User: The target is an unclassified Brachyspira protein, possibly just one domain of it.

Its sequence: MNEDRDLLISIAQKVGLNKDGNRNGNGLITEVEEMEEYINVSKTHQKEIDMRLDIMDKDIKEIKEDIKYIKNELKDNINMRSFINTKNILSGIAQVITNLTVIGGALYFILKTFFEKG

My starting minibinder: MEDAIDKAFEAQEAPIEVFKELAEYLKEFEEAFKEEGGDSGDAKKIIKIIKKILKRLERALKFYEELFKELLS

Predicted complex (target, then binder):
Amino acid sequence: MNEDRDLLISIAQKVGLNKDGNRNGNGLITEVEEMEEYINVSKTHQKEIDMRLDIMDKDIKEIKEDIKYIKNELKDNINMRSFINTKNILSGIAQVITNLTVIGGALYFILKTFFEKG
Amino acid sequence: MEDAIDKAFEAQEAPIEVFKELAEYLKEFEEAFKEEGGDSGDAKKIIKIIKKILKRLERALKFYEELFKELLS
């Protein structure tokens, strides 16, 4: 009889409740709440990162269309003294885009692994 | 995993330097174009589009820099 009451009190305290059934600020309930807050903060960071990655993907697609436009204008433009300088600029832009894509792929795998494991 | 993050961060330095060179080159190109008395609307339009491209690239590079700082902290 008293052993059952003592066991119930011990279980309640490990869950985070006192003898009256109110929260005592410790125990399993508190641990779950702390994990929920961590999860919510992590989800917010992941959502922000995903949104910025989407913006960057759209930016890259628009850059590719702008490069296509520039290449077509150079074919029709008689002012060819600027042509070599423009080709050098477009080549440098393509190099930056390539590096961003490779680094972005690596970042995607790192972030996916970090957030899912963490 | 930390080695992969460090290698990706070091790889980011190269596109940043190329971007800075492109920005300086475009500025010099635009100034030379003005001095030659550029009268082509097509040339001005191309320069304006290239400036827009560089602004978008700068935004992407800053995002990567911020993300690497967060991962390495």

What is the site like?

Advisor: It is mostly helical, with hydrophobic side chains bordered by charged ones, and the binder's two helices lie along it. Every structure and binding effect discussed here is computed rather than measured.

User: Binder L67, in helix 2, touches target I49, L107 and L111. Does L67Y bind more tightly or more loosely than the start, our first incumbent?

Advisor: More loosely, by prediction. Tyrosine keeps target I49 and L107 but loses L111, so the larger ring may fit this hydrophobic patch poorly.

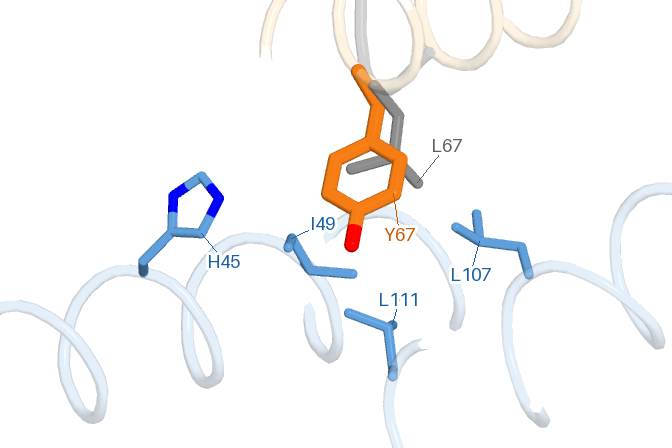
L67Y near target H45, I49, L107 and L111, with the old side chain gray, the new one orange and target residues blue. Only one of the repeated predictions is pictured each time, with dashes for its possible hydrogen bonds; the text follows the consensus of the predictions, so the two can differ.

User: Binder R56, in helix 2, forms salt bridges with target D59 and E62 and touches I63. How does R56K fare?

Advisor: It is predicted to fare better and becomes the incumbent. Lysine lies against target D59 and I63 but bridges only to E62. The contacts don't explain the gain.

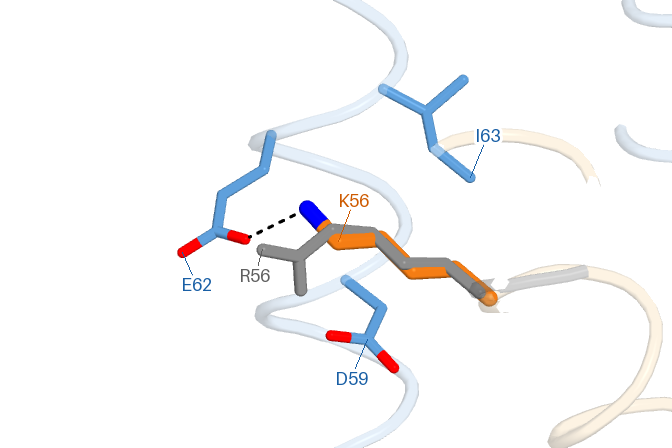
R56K beside target D59, E62 and I63.

User: In helix 2, binder F63 touches target I49, R52 and L53, while binder F68 touches target I103 and L107. Does F63L with F68M hurt or help?

Advisor: It hurts predicted binding greatly. Leucine trades target I49 for M56, and methionine keeps only L107. The rings may cover these surfaces better, though neither substitution can be blamed alone.

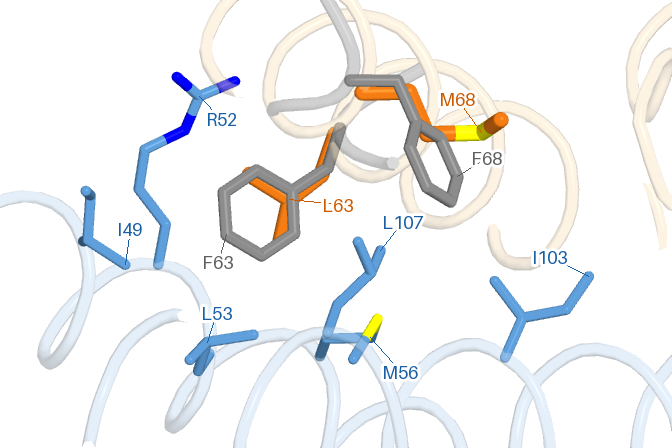
F63L and F68M with target I49, R52, L53, M56, I103 and L107.

User: Does F63H alone, at that same patch around target L53, bind more tightly or more loosely?

Advisor: Far more loosely, in a prediction that yields no reliable pose. Histidine is aromatic but smaller and more polar, which suggests this position needs hydrophobic bulk.

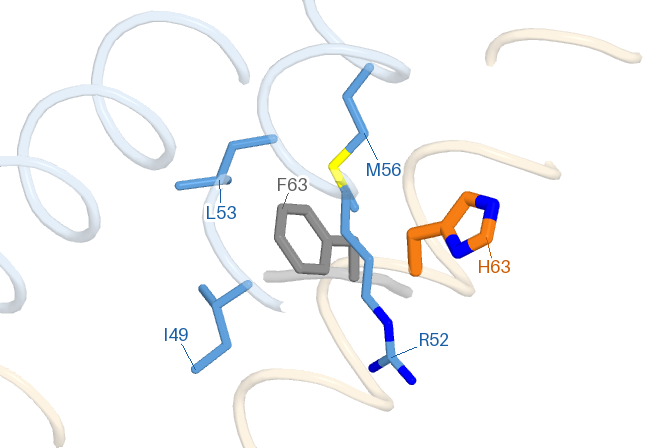
F63H with target I49, R52, L53 and M56.

User: Binder E17, in helix 1, has no stable target contact, and binder I46, in helix 2, touches target I70. How does E17Q with I46A fare?

Advisor: Better, as modelled, so both join R56K in the incumbent. Glutamine still has no lasting partner, alanine meets target L74, and binder D42 gains target N77. A smaller side chain may let the helix settle differently, but the credit cannot be divided.

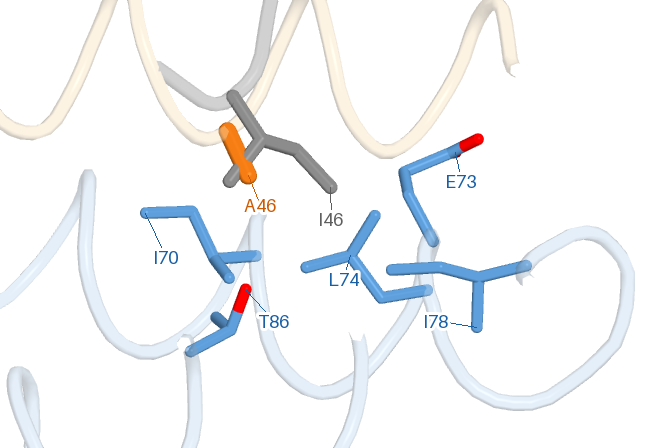
I46A among target I70, E73, L74, I78 and T86.

User: Binder K7, in helix 1, makes no lasting contact, while binder A60, in helix 2, rests on target M56. Does K7A with A60S hurt or help?

Advisor: It hurts predicted binding. Serine keeps target M56, but binder L71 loses target I110. A hydroxyl may suit this nonpolar spot poorly, or the lost charge may matter.

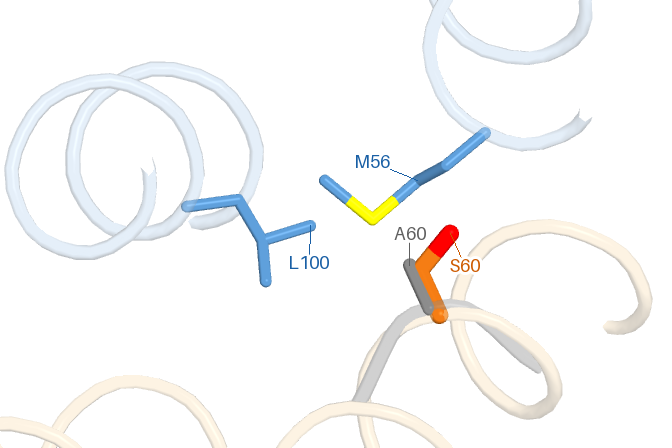
A60S near target M56 and L100.

User: Binder A14, in helix 1, just grazes target N99. Is A14N tighter or looser than the incumbent?

Advisor: Much looser, by prediction. Asparagine finds no steady partner, and binder F68 loses target I103 and L107. Perhaps the extra bulk shifts how the binder sits.

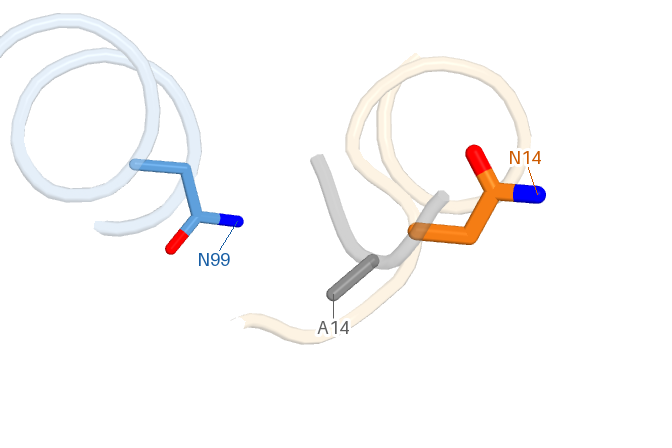
A14N beside target N99.

User: Neither E21 nor E28, in binder helix 1, contacts the target consistently. How does E21T with E28A fare?

Advisor: It is predicted to fare far worse. Neither new residue engages the target, and binder Y25 loses its hydrogen bonds to target N85 and N88. The effect may be indirect, through charge or threonine's low helix propensity.

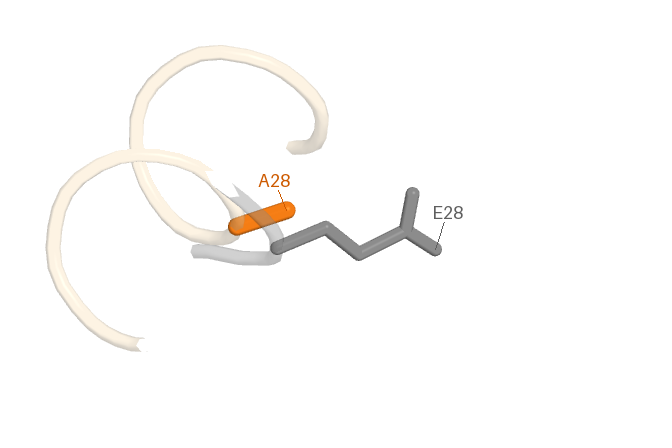
E28A, with no target residue near enough to draw.

User: Binder D42, in helix 2, touches target L74 and N77 and sits near the like charge of target E73. Does D42L hurt or help?

Advisor: It hurts computed binding. Leucine contacts all three and removes the repulsion, so the local contacts don't explain this. Farther away, binder Y64 loses its hydrogen bond to the backbone of target G104.

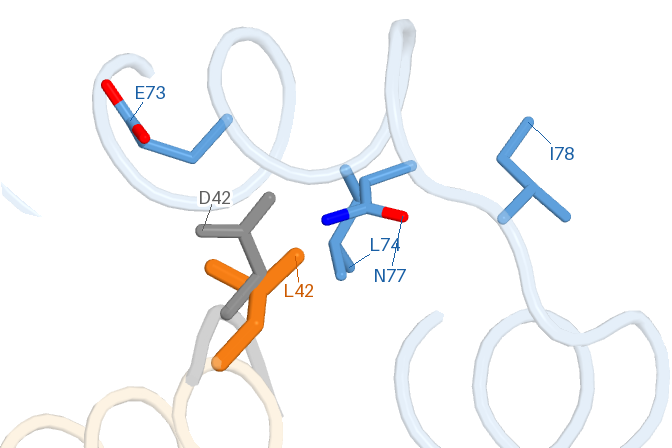
D42L with target E73, L74, N77 and I78.

User: Binder K52, in helix 2, forms a salt bridge with target D66, and binder F68 covers target I103 and L107. Does K52A with F68Y tighten or loosen binding?

Advisor: It is predicted to loosen it greatly. Neither replacement holds a target contact. Losing the charge pair, the hydrophobic packing or both could account for that.

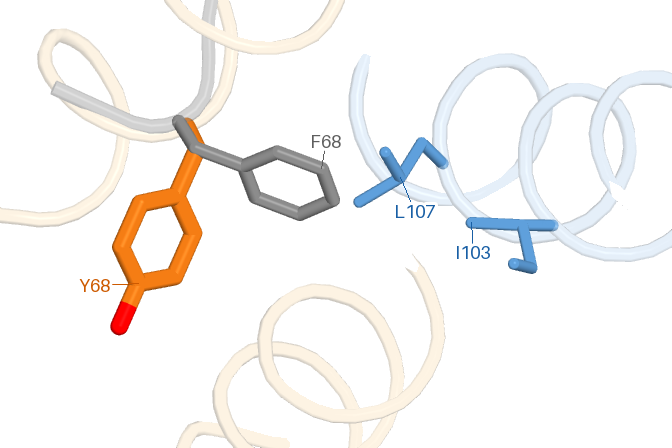
F68Y with target I103 and L107.

User: Binder Y64, in helix 2, nestles among target M56, L100, I103, G104 and L107, hydrogen bonding to the backbone of L100 and G104. How does Y64N fare?

Advisor: Worse, as modelled. Asparagine only brushes target M56, L100, I103 and L107, and both hydrogen bonds disappear. It is probably too short to fill the space.

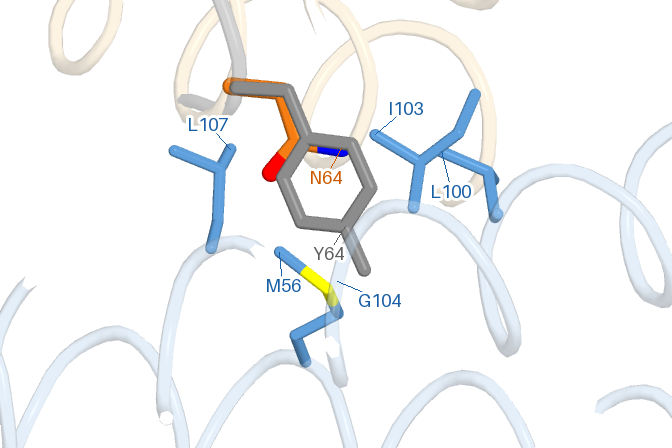
Y64N among target M56, L100, I103, G104 and L107.

User: Binder A43, in helix 2, sits against target I78. Does A43K hurt or help?

Advisor: It hurts badly in the prediction. Lysine hydrogen bonds to target S82 but gives up I78, and binder D42 loses target N77. A long, charged side chain may prevent close approach to this target loop.

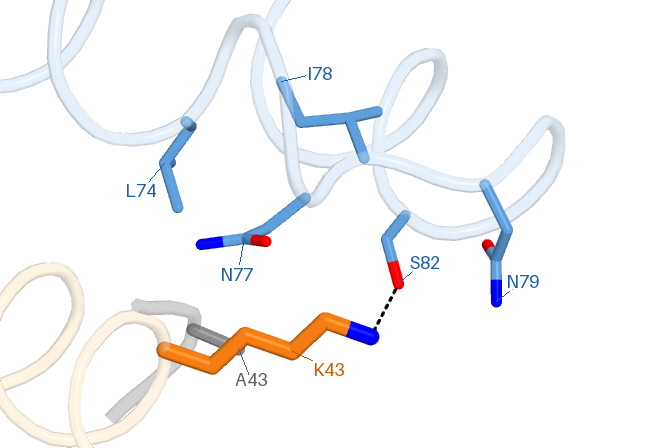
A43K near target L74, N77, I78, N79 and S82.

User: Binder P15, in helix 1, touches target N99 and I103, and the incumbent's F63 touches target R52 and L53. Is P15F with F63H tighter or looser?

Advisor: Far looser, by prediction, with no dependable pose. F63H already does this alone in an earlier background, so the mutant says little about P15F.

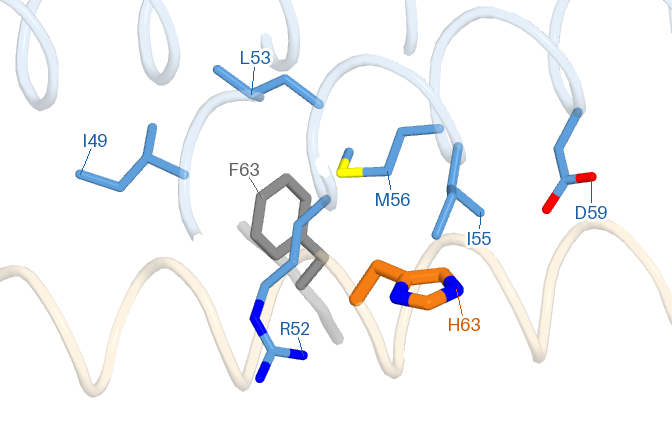
F63H with target I49, R52, L53, I55, M56 and D59.

User: In helix 2, binder I49 lies against target D66, Y69 and I70, and binder E66 forms a salt bridge with target R52. How does I49T with E66K fare?

Advisor: Its computed binding is much worse. Threonine loses target Y69, and lysine cannot pair with target R52. Reduced packing and reversed charge are both plausible causes.

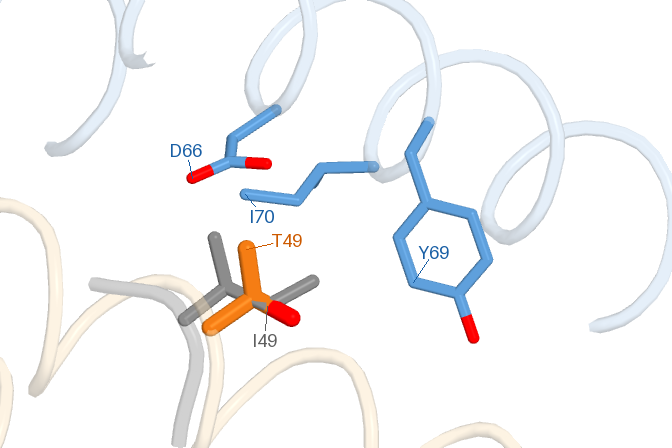
I49T against target D66, Y69 and I70.

User: Binder E70, late in helix 2, hydrogen bonds to target H45, a turn beyond that bridge to R52. Does E66S with E70D hurt or help?

Advisor: It hurts predicted binding severely. Both polar links vanish. Serine lacks the charge and aspartate may lack the reach, though their shares are unknown.

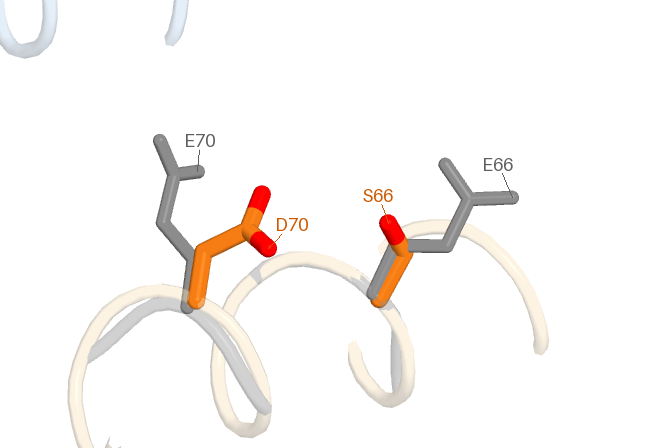
E70D and E66S, with the old binder laid onto the new pose and no target residue near enough to draw.

User: F68R with E70Q changes the binder's ring on target I103 and L107 and its partner for target H45. Is that tighter or looser?

Advisor: It is expected to be far looser, and no trustworthy pose emerges. Placing a charge on a hydrophobic patch is a likely cost, but E70Q may contribute.

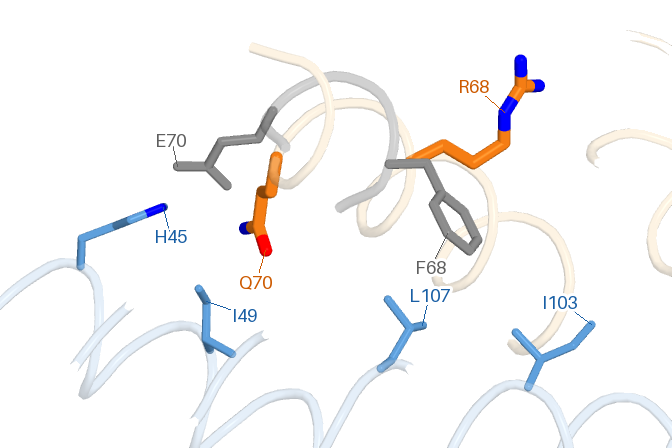
E70Q and F68R, with the mutant laid onto the earlier design's pose beside target H45, I49, I103 and L107.

User: Binder L54, in helix 2, only skims target I93. How does L54I fare?

Advisor: Far worse, by prediction. Isoleucine has no stable target contact, and binder I5, L22 and Y25 each lose an interaction. Branching near the backbone might disturb how the two binder helices fit together.

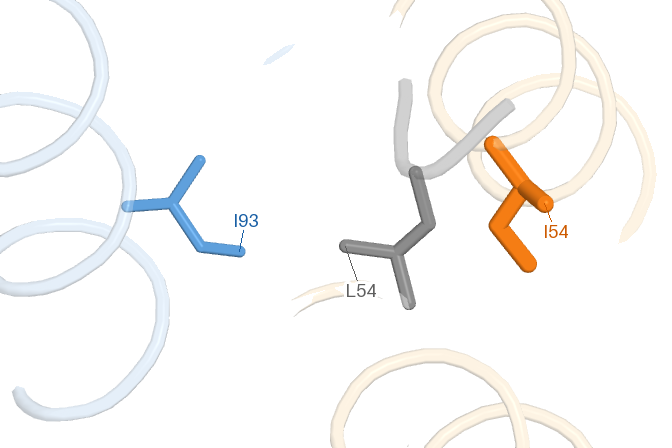
L54I near target I93.

User: Binder A14 grazes target N99, and binder E66 pairs with target R52. Does A14E with E66R hurt or help?

Advisor: It hurts modelled binding greatly. Glutamate merely brushes target Q95 and N99, while arginine puts a like charge beside R52. Repulsion is plausible, but so is a cost of enlarging binder position 14, as with A14N.

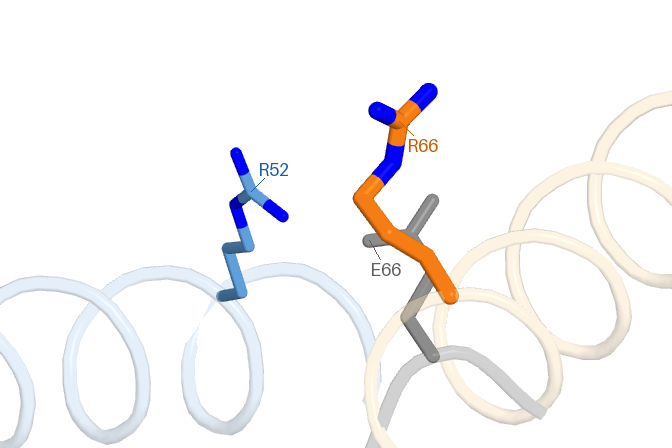
E66R beside target R52.

User: The incumbent's L67 touches only target I49. Does L67V bind more tightly or more loosely?

Advisor: More loosely, as computed. Valine exchanges target I49 for L107 and L111. Since tyrosine also falls short, leucine's size and shape may suit this spot.

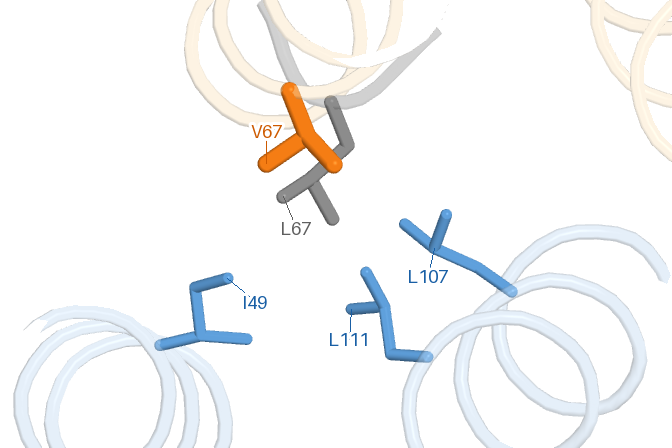
L67V with target I49, L107 and L111.

User: Which design is best overall?

Advisor: The one carrying E17Q, I46A and R56K. It is predicted to bind far better than the start, and its interface is modelled with confidence.

Its sequence: MEDAIDKAFEAQEAPIQVFKELAEYLKEFEEAFKEEGGDSGDAKKAIKIIKKILKKLERALKFYEELFKELLS

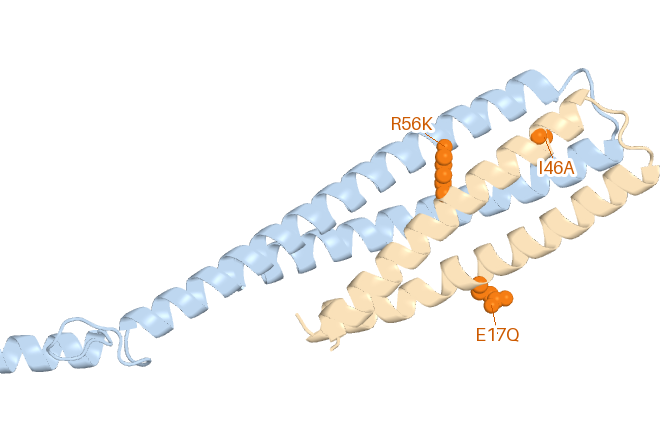
The final complex, with the target pale blue, the binder pale orange and the side chains changed by E17Q, I46A and R56K as orange spheres.

User: What does this target want from a binder?

Advisor: The predictions favor a long hydrophobic face edged with complementary charges. Single substitutions support binder F63 against target R52 and L53, binder Y64 reaching the backbone of target L100 and G104, leucines at binder positions 54 and 67, and small residues at 14 and 43. They also prefer lysine to arginine at 56 and aspartate to leucine at 42.

Paired substitutions suggest, less directly, keeping binder I49 and F68 hydrophobic and A46 and A60 small, with binder K52, E66 and E70 facing target D66, R52 and H45 respectively. Binder V18, L22, Y25, F29, I53 and L57 supply further modelled packing, though none is varied.

The predictions argue against polar replacements for the binder's aromatic residues and against breaking its charge pairs with target R52 and D66. They also urge caution at binder positions that hardly meet the target, where even leucine to isoleucine can be costly.